The target is a polymerase nucleotidyl transferase domain-containing protein from Spirochaetes bacterium GWF1_51_8.

Target sequence: MDKKTLISLGELKKRYLPEGFSIIGVFGSFARGQETEKSDIDILYEVDEKFLNKYTGLDAYVRLDKIRLEIRRSIHRNIDLVNKNSLRKSGKKNILSETVYVE

Starting nanobody, numbered sequentially: DVQLQESGGGSVQAGGSLTLSCTASGLVFRILAMGWYRQAPGKERELIATILSNGTKVYKDSVQGRFIITRDNTGDNTKSTVTLQMNRLKPEDTAVYYCNTEDEETDEETWGQGTRVTVSS

A model of the two together, with the target as the first chain:
């Protein structure tokens, strides 16, 4: 697991927290140490009421897409943003159990 | 050369607490990632908690909320001490715990000798 990428995610977490977007951690092949150079990094996030009050309706989707592109640019890897509150029951336990938390 | 001095560990009943300590010396003008991996019998060594060079803390899910890692860089640039407070210990936490340092730019690592932790049910 690339700790330099985790450093960058820690800094990005601080950047977005004031607007109510919180990076929780990483899961998937990156968290299991099974990633390739072409693998997406699966990032678990959540948003709070501050974010939802500022970005209503379609504006939330636009802002999330911009955040995704900024993270991708910053860490030089393709990423996939997954909302913790949108996880399906069938996969939720596995995702949470393999999550590496970033504080 | 980075040298590690580990302390702590031992046996405790489930629900108890233990504190591990690791001091790295011989640091050369860099703050390193420091933390712990553990290896249970029959399992692979796994990262459990680390503090990265910029102060970011990383925890494995199985210890998140129970283990607390802190770093003290008091004194000069040649030493750093990390502490792992392990709370609400479970039998599943039984393992050998290895202090690890990593230079995140060069990927050079140093490993401690390991500290045994046994948690009885």
């Amino acid at each position: 697991m690339d700790k330099k990428t985790l450093i960058s995610l820690g800094e990005l977490k601080k950047r977005y927290l004031p607007e109510g977007f919180s990076i929780i951690g990483v899961f998937g092949s990156f968290a299991r140490g099974q990633e390739t150079e072409k693998s997406d990094i699966d990032i678990l996030y959540e948003v709070d009421e501050k974010f939802l009050n500022k970005y209503t309706g379609l504006d939330a989707y636009v802002r999330l897409d911009k955040i995704r592109l900024e993270i991708r640019r910053s860490i030089h890897r393709n990423i996939d943003l997954v909302n913790k509150n949108s996880l399906r029951k069938s996969g939720k336990k596995n995702i949470l159990s393999e999550t590496v938390y970033v504080e | 050369d980075v040298q590690l001095q580990e302390s702590g560990g031992g046996s405790v009943q489930a629900g108890g607490s233990l504190t591990l300590s690791c001091t790295a010396s011989g640091l050369v003008f860099r703050i390193l990632a420091m933390g712990w991996y553990r290896q249970a019998p029959g399992k692979e060594r796994e990262l459990i908690a680390t503090i990265l060079s910029n102060g970011t803390k990383v925890y494995k899910d199985s210890v998140q909320g129970r283990f607390i890692i802190t770093r003290d860089n008091t004194g000069d640039n040649t030493k750093s001490t990390v502490t792992l407070q392990m709370n609400r210990l479970k039998p599943e936490d039984t393992a050998v715990y290895y202090c690890n340092t990593e230079d995140e730019e060069t990927d050079e690592e140093t490993w401690g000798q390991g500290t045994r932790v046994t948690v009885s049910s």

All structures and binding changes here are computed predictions, not measurements.

## Mutant 1

Do p.Leu52Asp, p.Asn54Asp and p.Thr56Ile together loosen the binder's hold on the target?

Prediction: Yes, greatly, and no reliable pose emerges. In the starting design, our first incumbent, these CDR2 residues face a target helix. Leu52 rests against its Lys3, Leu6 and Ile7, Asn54 touches Ile7 and hydrogen-bonds to its backbone, and Thr56 covers Gly10. Two new negative charges probably suit this largely nonpolar patch poorly, though no swap is isolated.

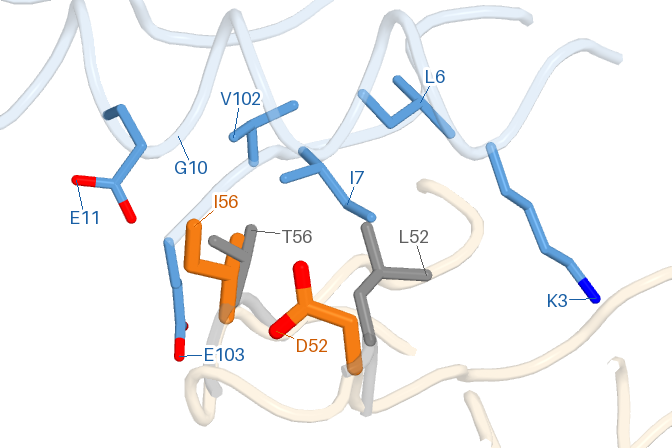
p.Leu52Asp and p.Thr56Ile are overlaid on the earlier pose near target Leu6, Ile7 and Gly10, with old side chains gray, new ones orange and target residues blue. Each close-up shows one of several predicted models, with close polar atoms joined by dashes; some don't hold up in repeat predictions, and the text doesn't count them.

## Mutant 2

Does p.Asn54Ile make the binder less sticky?

Prediction: Yes, far less. Isoleucine cannot supply asparagine's side-chain hydrogen bond to the backbone of target Ile7, and the model finds no convincing complex. The site seems to need the compact amide's particular fit.

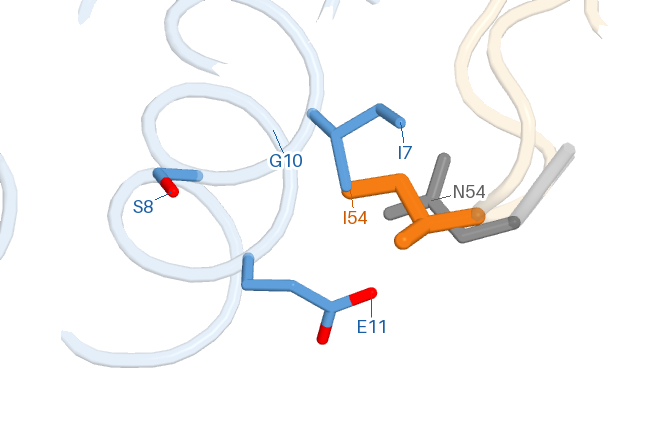
p.Asn54Ile is overlaid on the earlier pose beside target Ile7, Gly10 and Glu11.

## Mutant 3

Does p.Val58Ile reduce affinity?

Prediction: No, it leaves it about as is. Valine at this CDR2 position touches target Leu6, while isoleucine, one carbon larger, also reaches Val102. Either appears to fill the hydrophobic space adequately, and the incumbent keeps Val58.

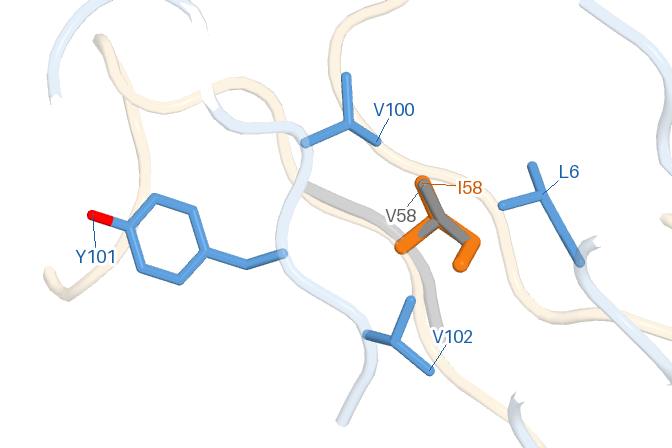
p.Val58Ile is shown with target Leu6 and Val102.

## Mutant 4

Does p.Asn54Met weaken the binder's grip?

Prediction: Yes, severely, leaving the binder's placement uncertain. Methionine is flexible and could lie against target Ile7, but it cannot replace the amide's bond to that residue's backbone. Nonpolar contact alone is apparently insufficient.

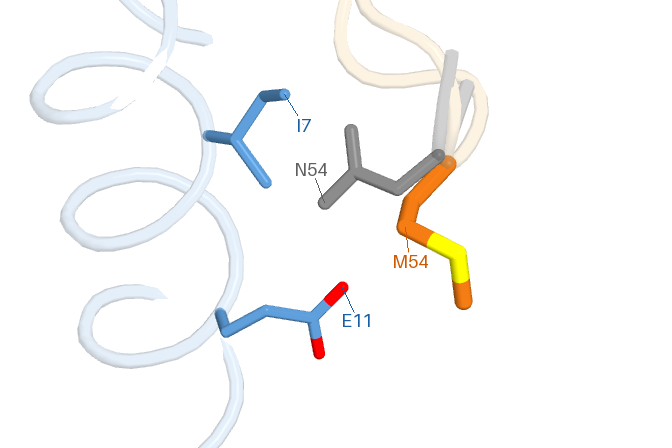
p.Asn54Met is overlaid on the earlier pose near target Ile7 and Glu11.

## Mutant 5

With p.Leu52Tyr, p.Ser53Leu and p.Asn100Ser, is the binder less sticky?

Prediction: Yes, much less, with no dependable pose. In the incumbent, Ser53 only grazes target Ile7, and Asn100 in CDR3 only grazes Lys3. Leu52 sits squarely on the helix, so crowding by a tyrosine ring is a plausible cause, but the other swaps may contribute.

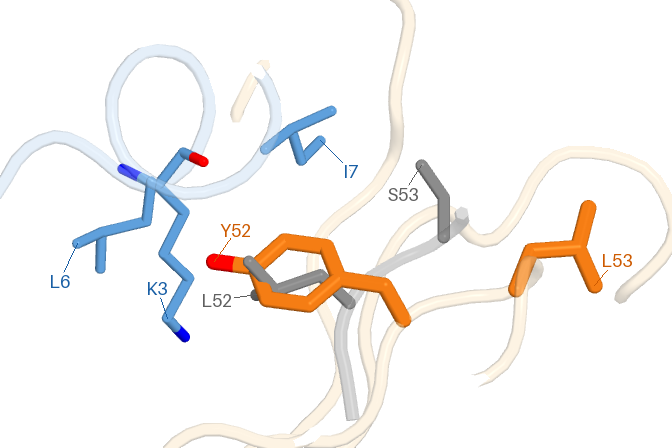
p.Leu52Tyr and p.Ser53Leu are overlaid on the earlier pose by target Lys3, Leu6 and Ile7.

## Mutant 6

Does p.Lys57Trp lower affinity?

Prediction: Yes, it plainly lowers it, and the docking becomes uncertain. Lys57 in CDR2 pairs backbone to backbone with Glu103 on a target strand. Tryptophan could in principle make the same bond, so that contact does not explain the loss.

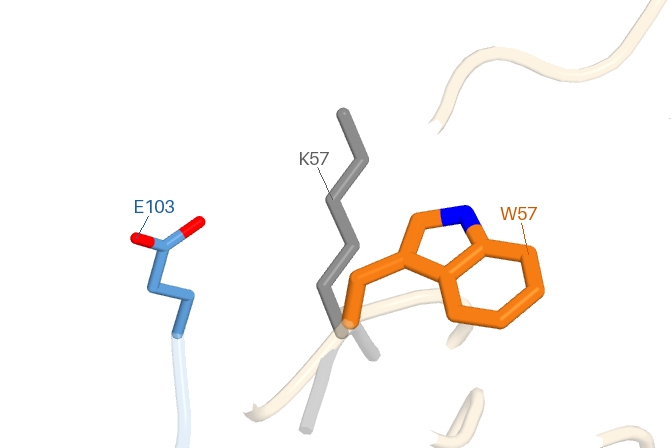
p.Lys57Trp is overlaid on the earlier pose next to target Glu103.

## Mutant 7

Does p.Lys57Asp reduce how well the binder holds on?

Prediction: Yes, the hold is reduced, again without a trustworthy pose. Both replacements for Lys57 remove a positive charge near the acidic target Glu103. That charge may help the strands meet, although the incumbent shows no salt bridge there.

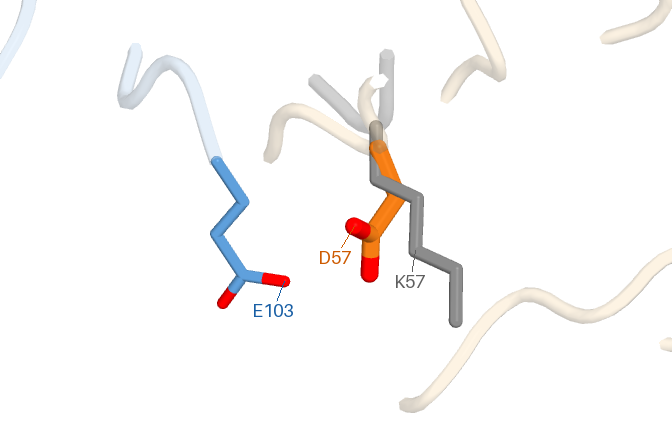
p.Lys57Asp is overlaid on the earlier pose next to target Glu103.

## Mutant 8

Does the binder become less sticky with p.Val58Gly?

Prediction: Yes, far less, and no clear binding mode remains. Glycine removes the side chain that meets target Leu6 and makes the backbone more flexible. Since isoleucine is tolerated, this position probably needs hydrophobic bulk, perhaps also the strand-favoring shape that valine and isoleucine share.

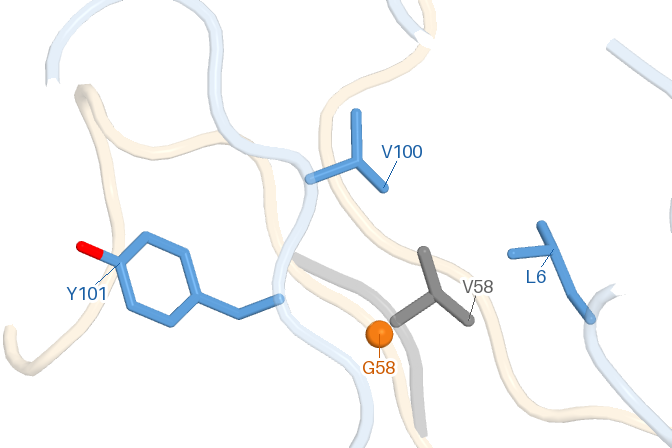
p.Val58Gly is overlaid on the earlier pose near target Leu6, Val100 and Tyr101.

## Mutant 9

Does p.Asn54His reduce affinity?

Prediction: Yes, sharply, and the modelled complex is unreliable. Histidine can donate a hydrogen bond, but its ring is larger than an amide and presents the donor differently. Alongside the isoleucine and methionine results, this suggests that reaching the backbone of target Ile7 takes asparagine's geometry as well as polarity.

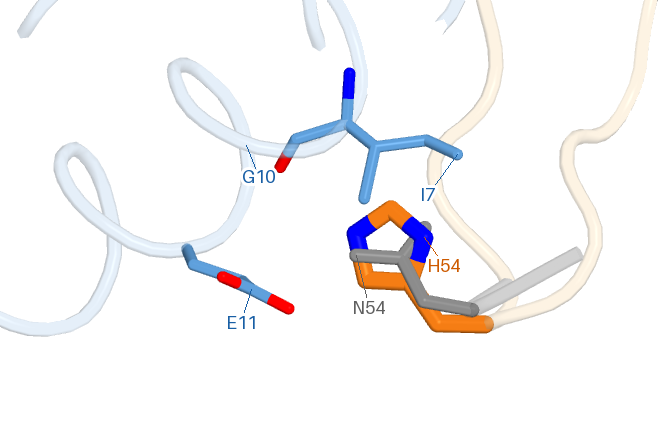
p.Asn54His is shown with target Ile7, Gly10 and Glu11.

## Mutant 10

Do p.Ala33Gly, p.Val58Ile and p.Glu104Ala together loosen the hold?

Prediction: No, the hold becomes firmer, and this mutant is the new incumbent. Position 33 in CDR1 brushes target Lys3 both before and after, and Ile58 adds Val102 to its Leu6 contact. In CDR3, Glu104's contact with target Ile7 gives way to a backbone hydrogen bond from Ala104 to Lys4.

Elsewhere, binder Leu32 settles onto target Lys3, Lys4 and Ile7. Binder Tyr37 loses its hydrogen bond to Lys3, and Glu102 loses its close packing there. The smaller residues may let the loops reseat on the helix, but neither is tested separately, and p.Val58Ile alone made little difference.

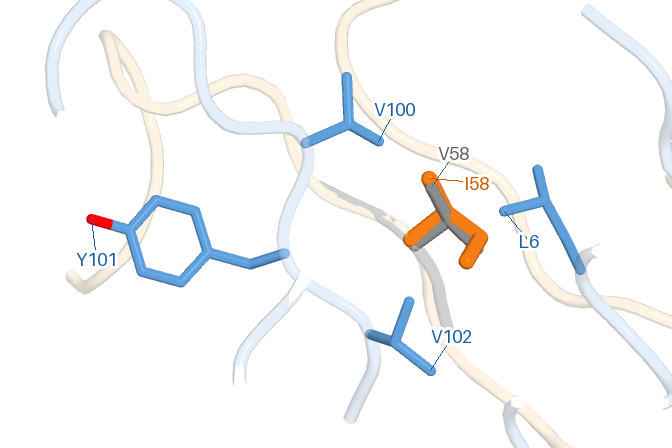
p.Val58Ile is shown with target Leu6 and Val102.

## Mutant 11

Does p.Glu109Tyr make the binder less sticky?

Prediction: Yes, much less. The incumbent's Glu109, in CDR3, forms a salt bridge with target Lys3, while the tyrosine mutant cannot be placed with confidence. Losing the charge may be responsible, or the ring may disturb the loop.

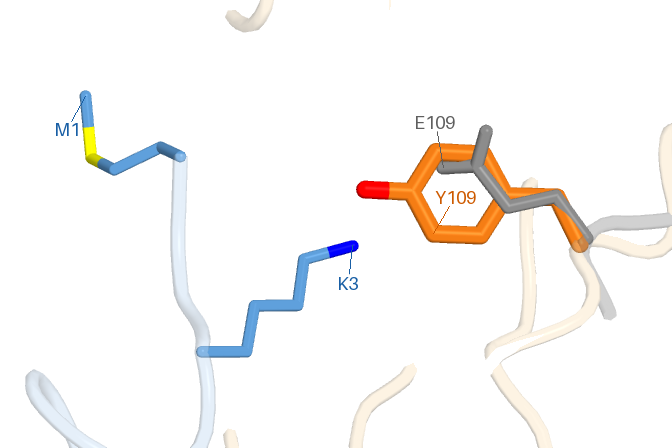
p.Glu109Tyr is shown near target Met1 and Lys3.

## Mutant 12

Does p.Phe29Asn lower affinity?

Prediction: No, it raises it greatly, and the swap joins the incumbent. Neither residue at this CDR1 position makes lasting contact with the target, and binder Asp107 even loses a salt bridge to target Lys4. The contacts do not explain the gain, which might come indirectly from a change in loop shape.

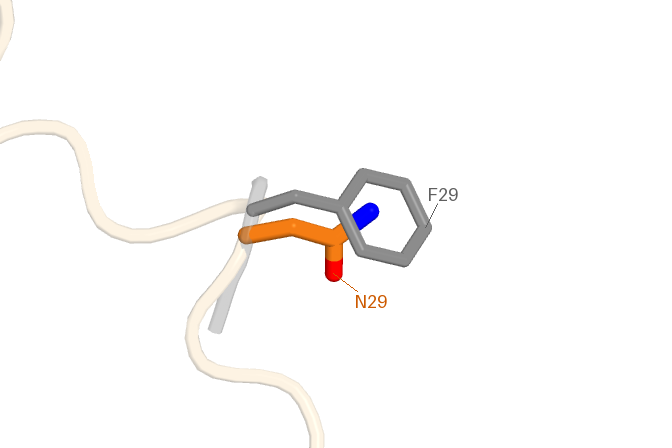
p.Phe29Asn is shown with no target residue close enough to draw.

## Mutant 13

Does p.Tyr59Phe weaken the grip?

Prediction: No, the grip is essentially unaffected. Both aromatic residues at this CDR2 position pair with the backbone of target Tyr101 and lie against Glu103, so the hydroxyl looks dispensable. Salt bridges form from binder Asp107 to target Lys4 and from Glu109 to Lys3, without a net benefit. The incumbent keeps Tyr59.

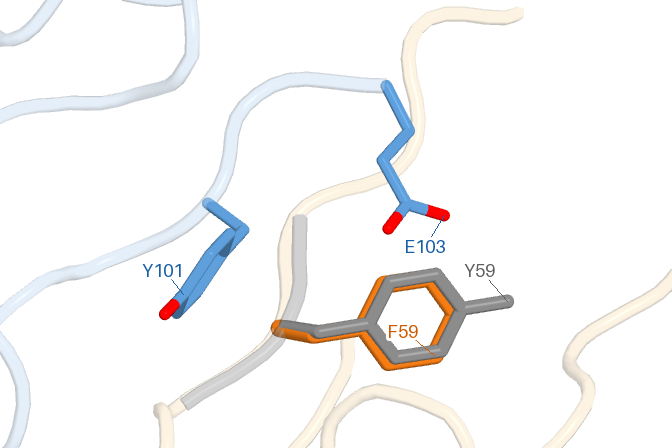
p.Tyr59Phe is shown with target Tyr101 and Glu103.

## Mutant 14

With p.Asn54Glu, p.Tyr59Arg and p.Glu102Tyr, is the binder less sticky?

Prediction: Yes, far less, and no credible pose is found. The incumbent's Asn54 now hydrogen-bonds to target Glu11 as well as Ile7, and a glutamate there could repel Glu11. The other swaps remove the ring lying against target Glu103 and binder Glu102's salt bridge to target Lys3. The earlier results make position 54 a suspect, but any of the three could matter.

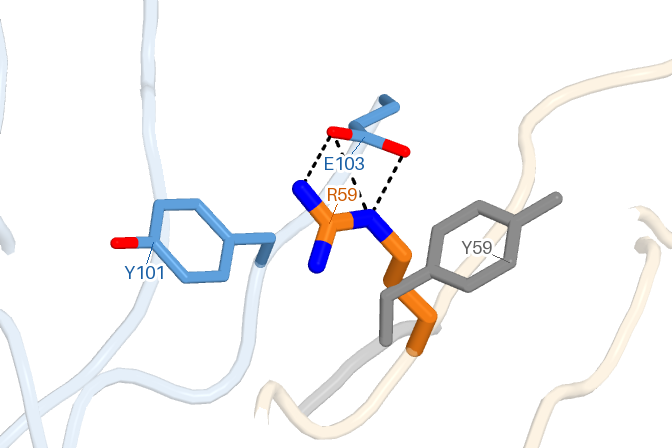
p.Tyr59Arg is shown with target Tyr101 and Glu103.

## Mutant 15

Do p.Leu32Ile, p.Ile58Val and p.Asp107Gly together reduce affinity?

Prediction: Yes, greatly, and none of the three new residues keeps a consistent target contact. In the incumbent, Leu32 covers target Lys3, Lys4 and Ile7, Ile58 meets Leu6 and Val102, and Asp107 merely skims Lys4. Valine served at position 58 earlier, so altered branching at 32 or a looser CDR3 seems a likelier cause, though neither is isolated.

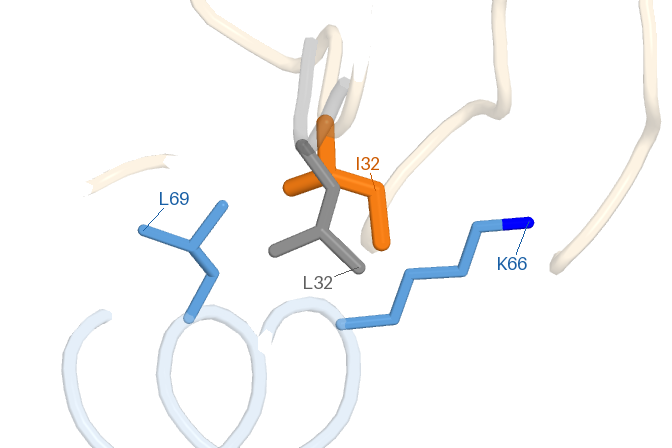
p.Leu32Ile is shown near target Lys66 and Leu69, with the old binder overlaid on the new pose.

## Mutant 16

Does p.Asp107Tyr loosen the hold?

Prediction: No, the hold stays about the same. Aspartate makes only glancing contact with target Lys4, whereas tyrosine lies against it and adds a hydrogen bond. Those contacts may simply offset the lost charge attraction. The incumbent retains Asp107.

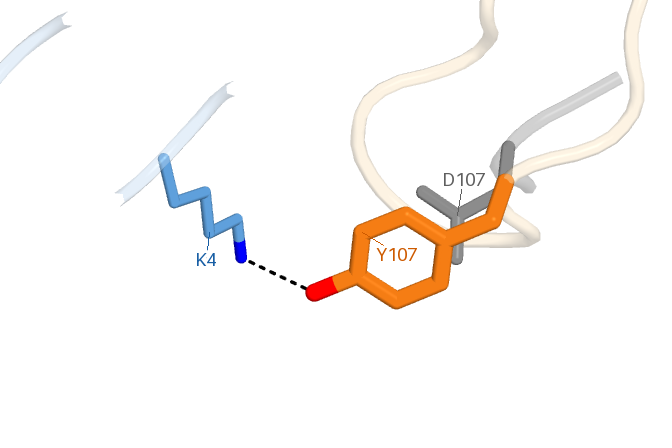
p.Asp107Tyr is shown with target Lys4.

## Mutant 17

Do p.Leu32Lys, p.Leu52Ile and p.Asp107His make the binder less sticky?

Prediction: Yes, much less, leaving the pose unresolved. Both leucines that rest on target Lys3 and Ile7 change at once. Lys32 brings positive charge toward target Lys3 and Lys4, Ile52 reshapes the contact with Leu6 and Ile7, and His107 removes an acid near Lys4. Repulsion and poorer packing are both plausible, but their shares are unknown.

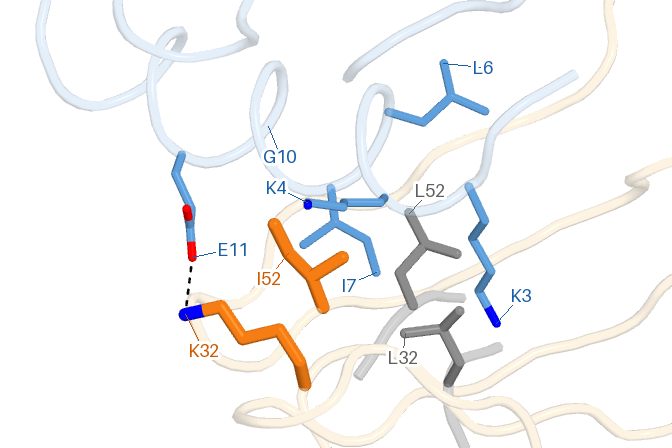
p.Leu32Lys and p.Leu52Ile are shown with target Lys3, Lys4, Leu6 and Ile7.

## Mutant 18

Does p.Thr56Ser lower affinity?

Prediction: Yes, sharply, and the model no longer settles on a pose. Thr56 sits over target Gly10, where the lack of a side chain exposes the helix surface. Serine keeps the hydroxyl but lacks the methyl group, which probably fills that shallow space or steadies CDR2.

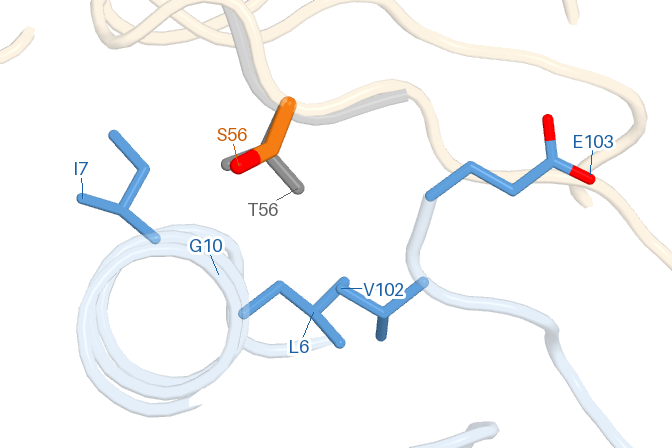
p.Thr56Ser is shown with target Leu6, Ile7 and Gly10.

## What this target wants

The best design is mutant 12, carrying p.Phe29Asn, p.Ala33Gly, p.Val58Ile and p.Glu104Ala. It is predicted to bind far better than the start, with a confidently modelled interface.

Final sequence: DVQLQESGGGSVQAGGSLTLSCTASGLVNRILGMGWYRQAPGKERELIATILSNGTKIYKDSVQGRFIITRDNTGDNTKSTVTLQMNRLKPEDTAVYYCNTEDAETDEETWGQGTRVTVSS

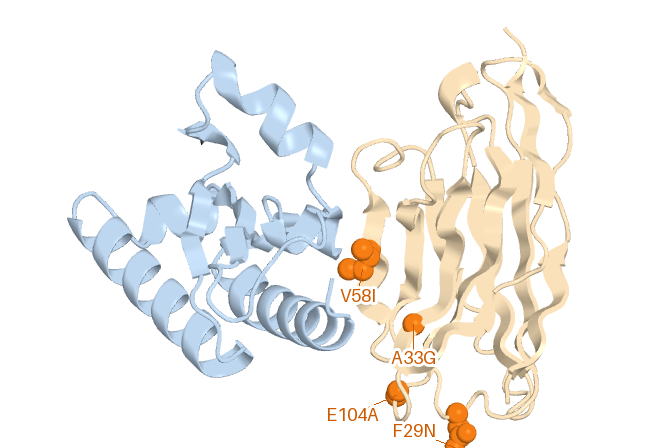
The final complex is shown with the target pale blue, the binder pale orange and the changed side chains as orange spheres.

On the target helix, the predictions favor closely fitted binder side chains: Asn54 bonding to Ile7 and Glu11, Thr56 over Gly10, and valine or isoleucine at 58 against Leu6. Leu32 and Leu52 cover the patch around Lys3 and Ile7, though they are only ever replaced alongside other swaps.

Along the target strand, they favor backbone pairing through binder Lys57 and an aromatic residue at 59. In every-day design terms, this is an edge-to-edge strand contact, flanked here by the untested framework residues Asp61 and Gln64, which both meet target Tyr101.

Near target Lys3, they favor keeping binder Glu102 and Glu109, although only Glu102's salt bridge persists in the final model. They also favor Asn29 and the combination containing Gly33 and Ala104, while position 107 accepts aspartate or tyrosine.

The changes to avoid, by these predictions, are replacing Asn54 or Lys57, trimming position 56 to serine or 58 to glycine, and putting tyrosine at 109. Extra contacts alone do not ensure stronger predicted binding.